Minibinder designs against a Desulfobacterales FlgN family protein

The target was a FlgN family protein from Desulfobacterales, with this sequence: MIEHELVTRFDRLKSTYEALYACLKEERRYLPQAKVEKLQVVVQKIEHTVSKINQERTDLLSVLSKFTGKASPSLHIDSLLRFISPMYHHHFQTTYEDVDRLTNEVKRYAKENRFLIEDSLNFIEETIHKVMGAKEKNTTYDKEMKLRRLKHNNLLLSKEV

The starting design was a minibinder of 63 residues: DFEEFKEKFKKAIEVIEELGKNKDSPEVIEAKEQIDFFYDLSMILQTLKNFYKTAFADFLDNN

Here is the predicted structure of the unmutated complex.
């Protein structure tokens, strides 16, 4: 009973990590192309998929806590294999290793995407500040408020009445 | 490549600086639309940056 639930939940977790990895790859493709509409969609997908992984891990810990009586059960492979018959060890270990590998791939893509995002933001913000005649500010809030004022106050960017 | 969009953005800014007082000209209207596009891009990029620094960083640290 518990072994079937562990195997099933880890298979689901692997699939959800695969979906997250695919979303990060799409983001990496869309960022250099400045595809605003596709980036809006992929942000929501990443947020949803991260939330889903967190929930799947919480549910897995809950199942293990109920079964073991421990408040903080271990998710280490050696601890989990004790609940799984030897007939399923190869499949479960393969799935576990795939989740670990996908986690590392997700971390690598996240780092690369973050760097590209920050570089692109710096360019955009510096260029807009030149148009408005504003000196560069040290806070993101001040930059955001200047961008909003430019768009809504109809000095250079907003529509007028 | 992002270089193409940088050039479009710089050009739109130059049009606004040069012709900004003529608010009804087709060139100024088009440049405002280009800058609106880059504003929208900066907003989504800021959302992603904040997500990577907060919830996603916590997620990666716990996995």
């Amino acid at each position: 009973m518990i072994e079937h639930e562990l195997v099933t939940r880890f298979d689901r977790l692997k699939s959800t990590y695969e979906a997250l990895y695919a979303c990060l790859k799409e983001e990496r493709r869309y960022l250099p192309q400045a595809k605003v509409e596709k980036l809006q969609v992929v942000v929501q997908k990443i947020e949803h998929t991260v939330s889903k992984i967190n929930q799947e891990r919480t549910d897995l810990l809950s199942v293990l806590s109920k079964f073991t009586g421990k408040a903080s059960p271990s998710l280490h492979i050696d601890s989990l294999l004790r609940f799984i018959s030897p007939m399923y060890h190869h499949h479960f270990q393969t799935t576990y290793e795939d989740v670990d590998r996908l986690t590392n791939e997700v971390k690598r893509y996240a780092k690369e995407n973050r760097f590209l995002i920050e570089d692109s933001l710096n360019f955009i913000e510096e260029t807009i500040h030149k148009v408005m005649g504003a000196k560069e500010k040290n806070t993101t809030y001040d930059k955001e408020m200047k961008l909003r004022r430019l768009k809504h106050n109809n000095l250079l960017l907003s529509k007028e009445v | 490549d992002f270089e193409e969009f940088k050039e479009k953005f710089k050009k739109a800014i130059e049009v606004i600086e040069e012709l900004g007082k003529n608010k009804d000209s087709p060139e100024v209207i088009e440049a405002k639309e280009q800058i609106d596009f880059f504003y929208d891009l900066s907003m989504i990029l800021q959302t992603l940056k904040n997500f990577y620094k907060t919830a996603f960083a916590d997620f990666l640290d716990n996995n």

All structures and effects described here were predicted by computation, and none was measured in an experiment.

The first design made the edit L48V in the binder's second helix and was expected to bind about as well as the starting sequence. Leu48 had rested against the target's Glu27, Val43 and Ile117. The shorter valine kept the hydrophobic partners, Val43 and Ile117, but no longer reached Glu27, which suggested that a smaller aliphatic side chain was enough here. The edit was not kept, and the starting design remained the parent sequence.

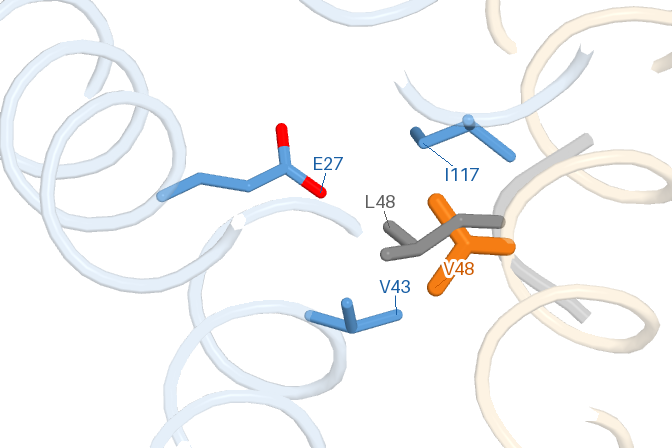
L48V beside the target's Glu27, Val43 and Ile117, with the old side chain in gray, the new one in orange and target residues in blue. In every panel, a dashed line is a polar contact in that particular model; the text counts only contacts that most of the models share.

With A55D/F56M, farther along the second helix, the design was expected to be a stronger binder. Position 55 had no steady target contact as either alanine or aspartate. Phe56 had lain among the target's Leu24, Val50, Val106 and Ala110, while Met56 retained only Ala110, so the contacts did not explain the gain. A flexible methionine may have fitted more easily than a rigid ring, or aspartate may have suited an exposed position, but neither edit was tried alone. Both were carried forward in the new parent sequence.

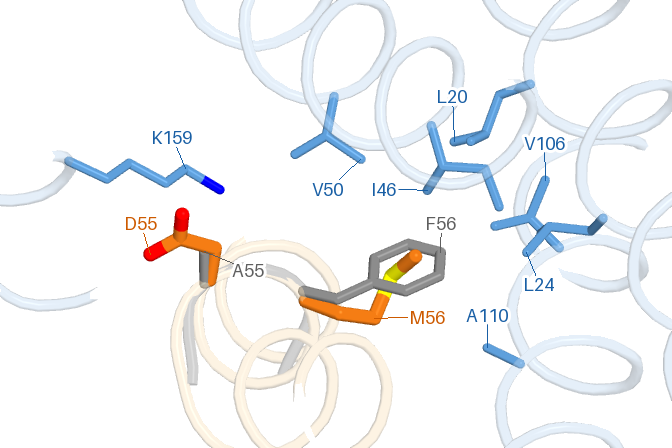
F56M and A55D, with target residues including Leu24, Val50, Val106 and Ala110.

K23L, in the loop between the binder's helices, was predicted to be harmless but brought no gain. Neither lysine nor leucine made a lasting contact with the target, so the added hydrophobic surface apparently had nothing to bury itself against. The parent sequence kept Lys23.

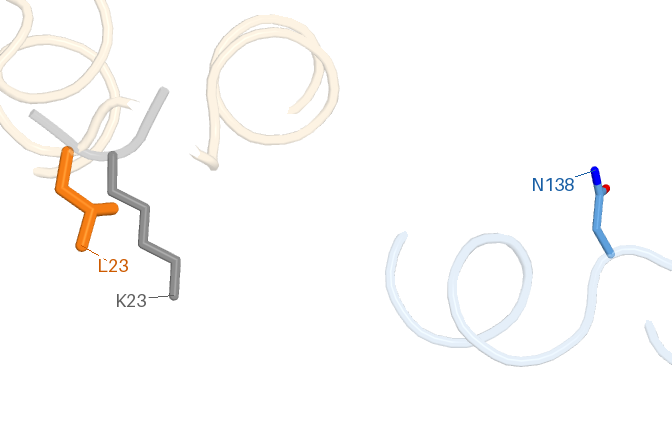
K23L, shown with the target's Asn138.

The paired second-helix edits K49R/F59H were predicted to be harmful. Arg49 lay against the target's Glu118 and Leu121, as lysine had. Phe59 had occupied a hydrophobic patch formed by the target's Tyr17, Leu20, Val50 and Ile53. Histidine held on to only Ile53 of these and added a hydrogen bond to the target's Asn54, while the neighboring binder residue Leu60 moved from target Lys107 to Ala110. The new polar bond may have been poor compensation for the lost nonpolar contact, although this design alone could not separate the edits. Neither was kept.

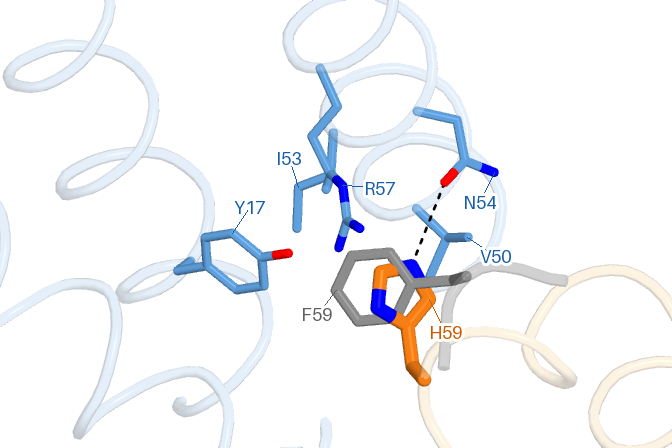
F59H with the target's Tyr17, Val50, Ile53, Asn54 and Arg57, the old binder laid onto the new pose.

A weaker binder was expected from F51H, also in the second helix. Phe51 had covered the target's Ile46, Glu47 and Val50, whereas histidine touched only Glu47. At the binder's C-terminus, Asn63 also lost its hydrogen bond to the target's Arg57. The partners that position 51 gave up were both aliphatic, which suggested that this surface needed a larger, less polar ring than imidazole. Phe51 stayed in the parent sequence.

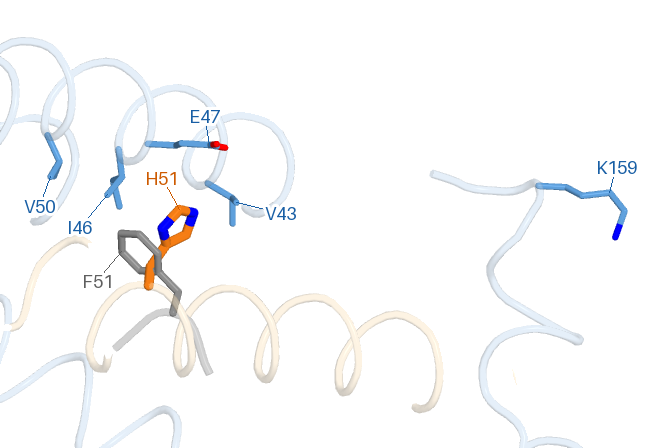
F51H, with target residues including Val43, Ile46, Glu47 and Val50.

On its own, K49R was predicted to be harmless. Arginine preserved the contacts with the target's Glu118 and Leu121 and added a salt bridge to its Glu125, and the binder's Lys53 paired with Glu118. These charge pairs brought no predicted advantage, perhaps because salt bridges at a surface compete with water, and the edit was not adopted. The result did point to F59H as the likely cause of the harm in K49R/F59H.

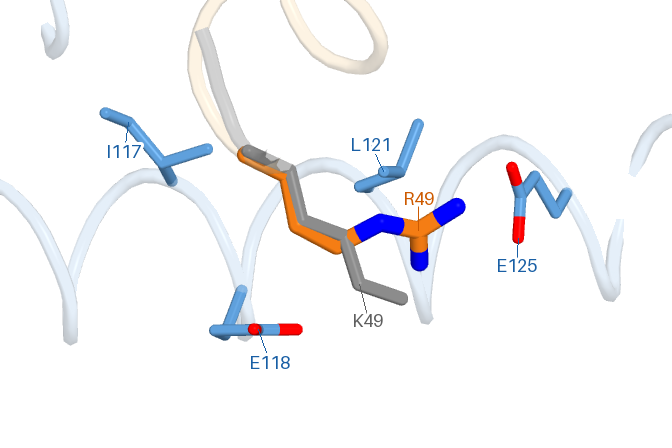
K49R near the target's Ile117, Glu118, Leu121 and Glu125.

The design carrying I44N/L60K, both in the second helix, was expected to be a far weaker binder. Ile44 had touched the target's Leu39 and Gln40, and asparagine kept only Gln40. Leu60 had leaned on the target's Lys107, while Lys60 left it and merely grazed the target's Arg57. The binder shifted as well, separating its Leu41 from target Ala34 and its Phe59 from target Tyr17. Each edit put a polar group where a hydrophobic side chain had met the target, and Lys107 may also have repelled the new lysine. The damage could not be assigned to either edit, and both were dropped.

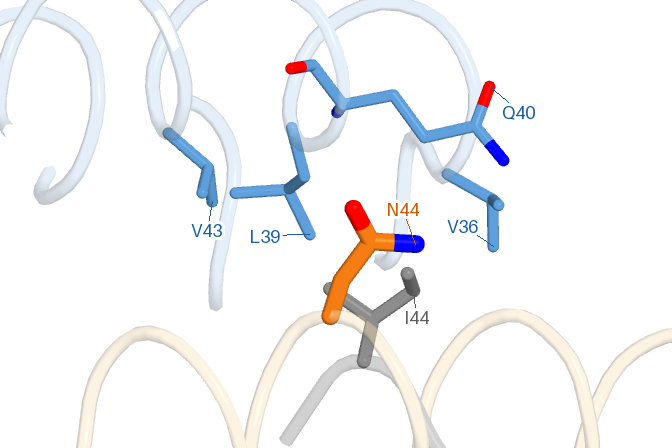
I44N among the target's Val36, Leu39, Gln40 and Val43.

F37I/Y52F, another pair in the second helix, was predicted to be harmful. Phe37 had sat against the target's Ala34 and Val36, which isoleucine scarcely reached. Tyr52 had formed a hydrogen bond with the target's Glu27 while its ring lay along Ala110, Arg114 and Ile117. Phenylalanine kept the ring in that site but, lacking the hydroxyl, lost Glu27 entirely. Either loss could have accounted for the outcome, and the parent sequence was left as it was.

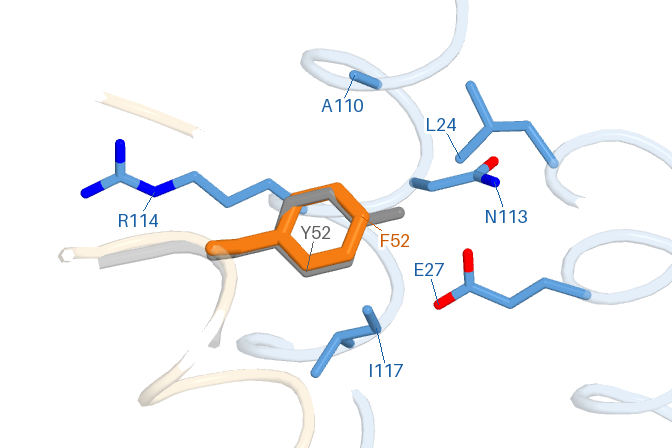
Y52F, with target residues including Glu27, Ala110, Asn113, Arg114 and Ile117.

No real change in binding was predicted for K23A/I35L. Alanine in the binder's loop stayed clear of the target, as lysine had. In the second helix, Leu35 met the target's Tyr141 just as Ile35 had, in keeping with an exchange between hydrophobic side chains of equal size. The edits were not carried forward.

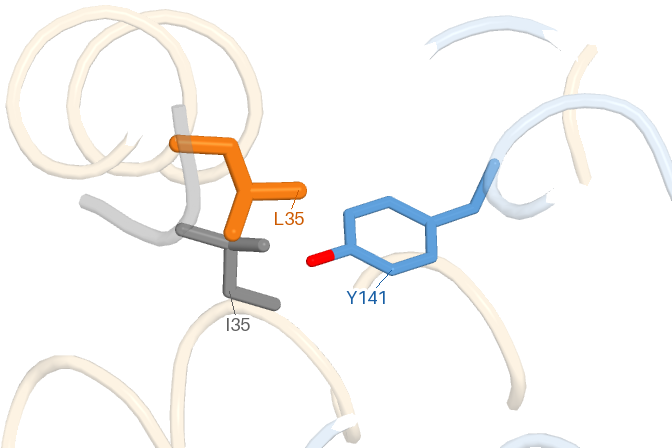
I35L next to the target's Tyr141.

The second-helix edits F38W/I44L were predicted to be harmless. Phe38 had only brushed the target's Ile124, and the larger tryptophan made fuller contact with it. Leu44 kept the target's Leu39 and Gln40 and added Val36, while the binder's Ile13 lost touch with target Thr127. Both positions seemed to accept another hydrophobic residue, but the extra local contact gave no predicted benefit, and the parent sequence stood.

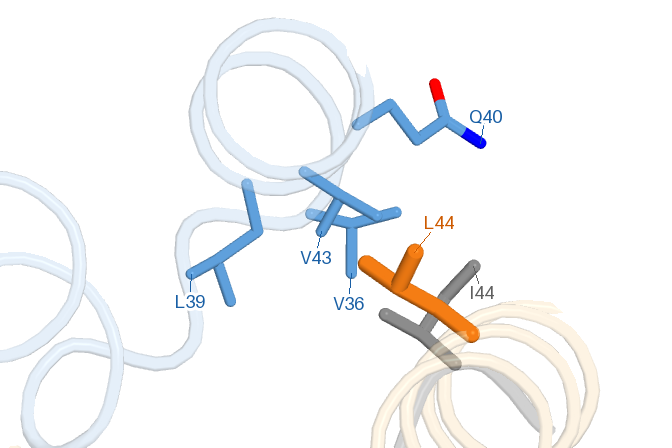
I44L with the target's Val36, Leu39, Gln40 and Val43.

L45I, in the middle of the second helix, gave a design expected to be neither a stronger nor a weaker binder. Leu45 had contacted the target's Ile117, Ser120 and Leu121, and isoleucine exchanged Ser120 for Leu31. The pose moved, bringing the binder's Lys49 into a salt bridge with target Glu118 and taking its Phe9 and Ile13 away from target Phe123 and Thr127. Gains and losses appeared to balance, and Leu45 was retained.

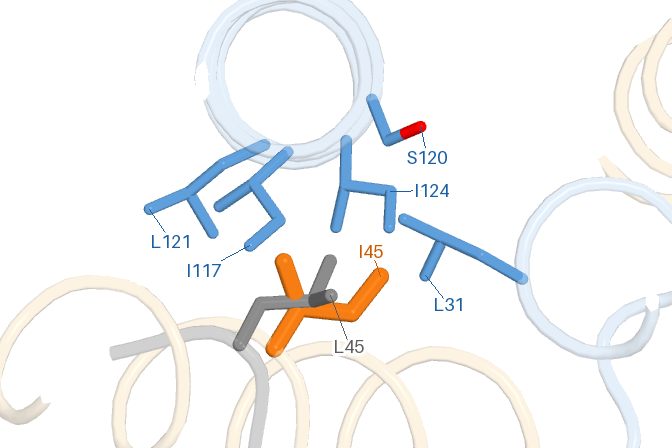
L45I among the target's Leu31, Ile117, Ser120, Leu121 and Ile124.

The single edit Y52I was predicted to be very harmful. Tyr52 had linked Glu27 on one target helix with Ala110, Arg114 and Ile117 on another. With isoleucine, the binder could not be placed reliably on the target, so there were no new contacts to interpret. A short, branched side chain offers neither a flat ring nor a hydroxyl, and the result suggested that tyrosine served as an anchor for the interface. The edit was discarded.

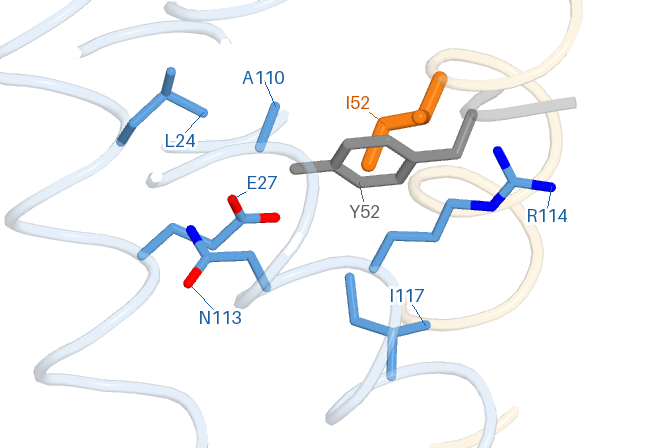
Y52I, shown with the target's Leu24, Glu27, Ala110, Asn113, Arg114 and Ile117.

K23M/Y52F was expected to make a much weaker binder. Met23 in the loop reached the target's Thr140, where lysine had had no steady partner. Phe52 again stayed against the target's Ala110, Arg114 and Ile117 and again lost Glu27, and the binder's Met56 came away from Ala110. Every design that lacked Tyr52 had fared worse, consistent with an important hydrogen bond to Glu27. Y52F was never tried alone, however, and the contacts did not show why this pair cost more than F37I/Y52F. Neither edit entered the parent sequence.

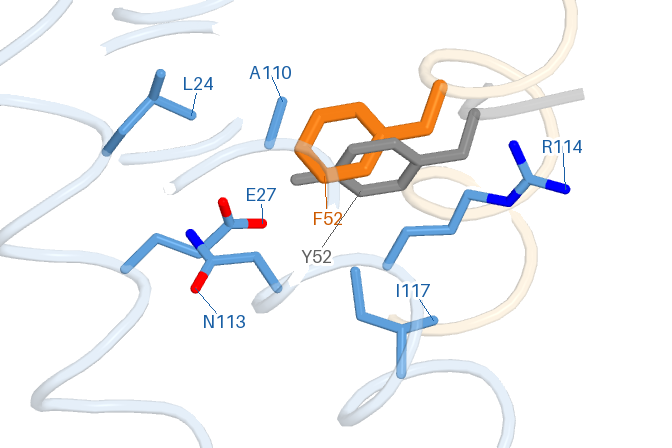
Y52F near the target's Leu24, Glu27, Ala110, Asn113, Arg114 and Ile117.

For Q46D/K53R in the second helix, the predicted effect was neutral. Position 46 only skimmed the target's Leu121, whether as glutamine or aspartate. Lys53 had been in marginal contact with the target's Arg114, and Arg53 formed a salt bridge with target Glu118 while sitting close to the positive charge of Arg114. Attraction and repulsion may have cancelled, and the edits were set aside.

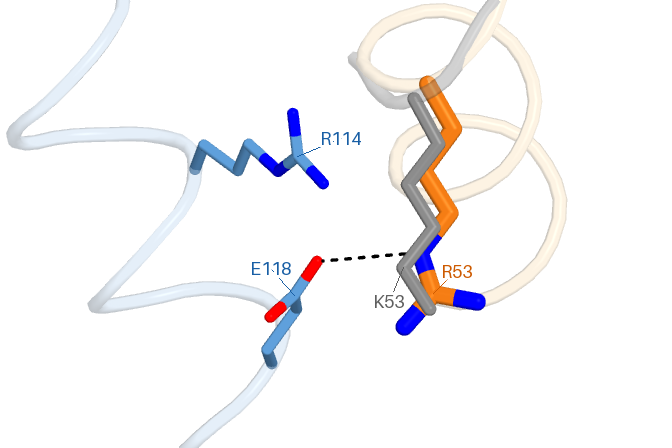
K53R with the target's Arg114 and Glu118.

F5M, near the start of the binder's first helix, was predicted to be very helpful. Phe5 had touched the target's Ala34, and methionine had no steady target contact at all, but the pose changed. The binder's Phe2 left target Ser120, and its Lys6 and Phe9 left target Phe123. In exchange, the binder's Lys8 formed a salt bridge with target Glu125, and its Lys11 and Val15 settled against target Met132 and Val131, respectively. The benefit therefore seemed indirect: removing the bulky ring may have let the first helix lie more favorably along the target. This design became the parent sequence.

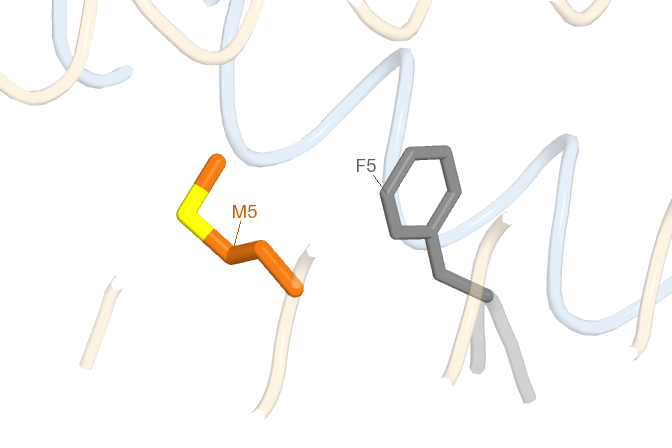
F5M with the old binder laid onto the new pose and no target residue close enough to be drawn.

Compared with that parent sequence, the K23L/F59Y design was expected to be a weaker binder. Leu23 in the loop now touched the target's Glu144. Tyr59 kept the target's Tyr17 and reached Val106, but gave up Leu20, Val50 and Ile53, which phenylalanine had covered. As with histidine, a more polar ring seemed ill suited to this hydrophobic patch. F59Y was the likelier cause, though K23L had been harmless only in an earlier parent sequence with a different pose. The pair was not kept.

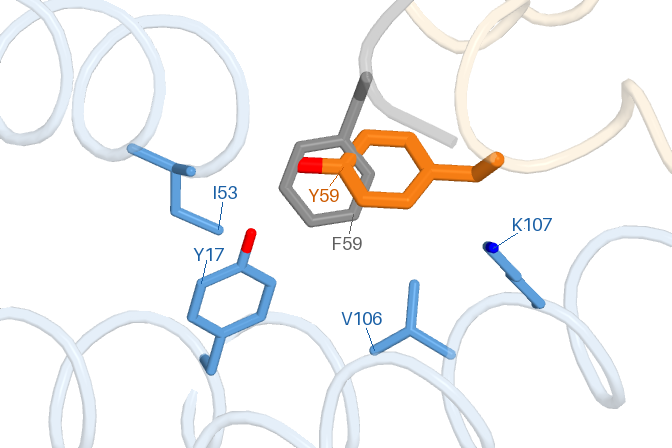
F59Y with the target's Tyr17, Ile53, Val106 and Lys107, the old binder laid onto the new pose.

The best design overall carried F5M/A55D/F56M and was expected to be a far stronger binder than the start, with a confidently predicted interface. Its sequence was: DFEEMKEKFKKAIEVIEELGKNKDSPEVIEAKEQIDFFYDLSMILQTLKNFYKTDMADFLDNN

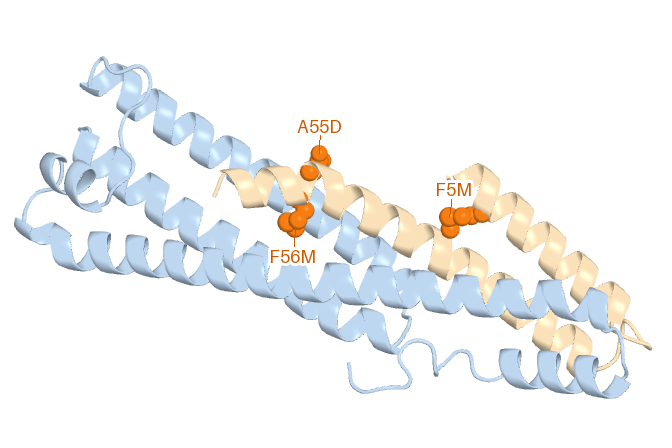
The whole final complex, with the target in pale blue, the binder in pale orange and the side chains that differ from the start as orange spheres.

Taken together, the predictions favored a binder whose second helix laid a long hydrophobic face against the target's helices. At its center they favored Tyr52, with the ring against the target's Ala110, Arg114 and Ile117 and the hydroxyl bonded to Glu27. They preferred nonpolar rings nearby, with Phe51 over the target's Ile46 and Val50 and Phe59 among its Tyr17, Leu20, Val50 and Ile53. Binder positions 44, 45 and 48 tolerated the aliphatic exchanges tried. Phe37 and Leu60 appeared worth keeping, though each was changed only alongside another edit, and Leu41 lay in the interface untested.

The predictions also favored methionine over phenylalanine at binder position 5, and Asp55 with Met56 as a pair, so aromatic bulk was not preferred everywhere. In the favored pose, the binder's Phe9, Ala12, Val15 and Ile16 followed the target's Ile124, Ile128 and Val131, with Lys8 paired to target Glu125. Nothing was gained from arginine at binder positions 49 and 53 or from designs that changed loop position 23. The changes to avoid, as modelled, were replacing Tyr52 and putting polar or charged side chains on the hydrophobic face, at position 51, probably at 59, and at 44 and 60 together.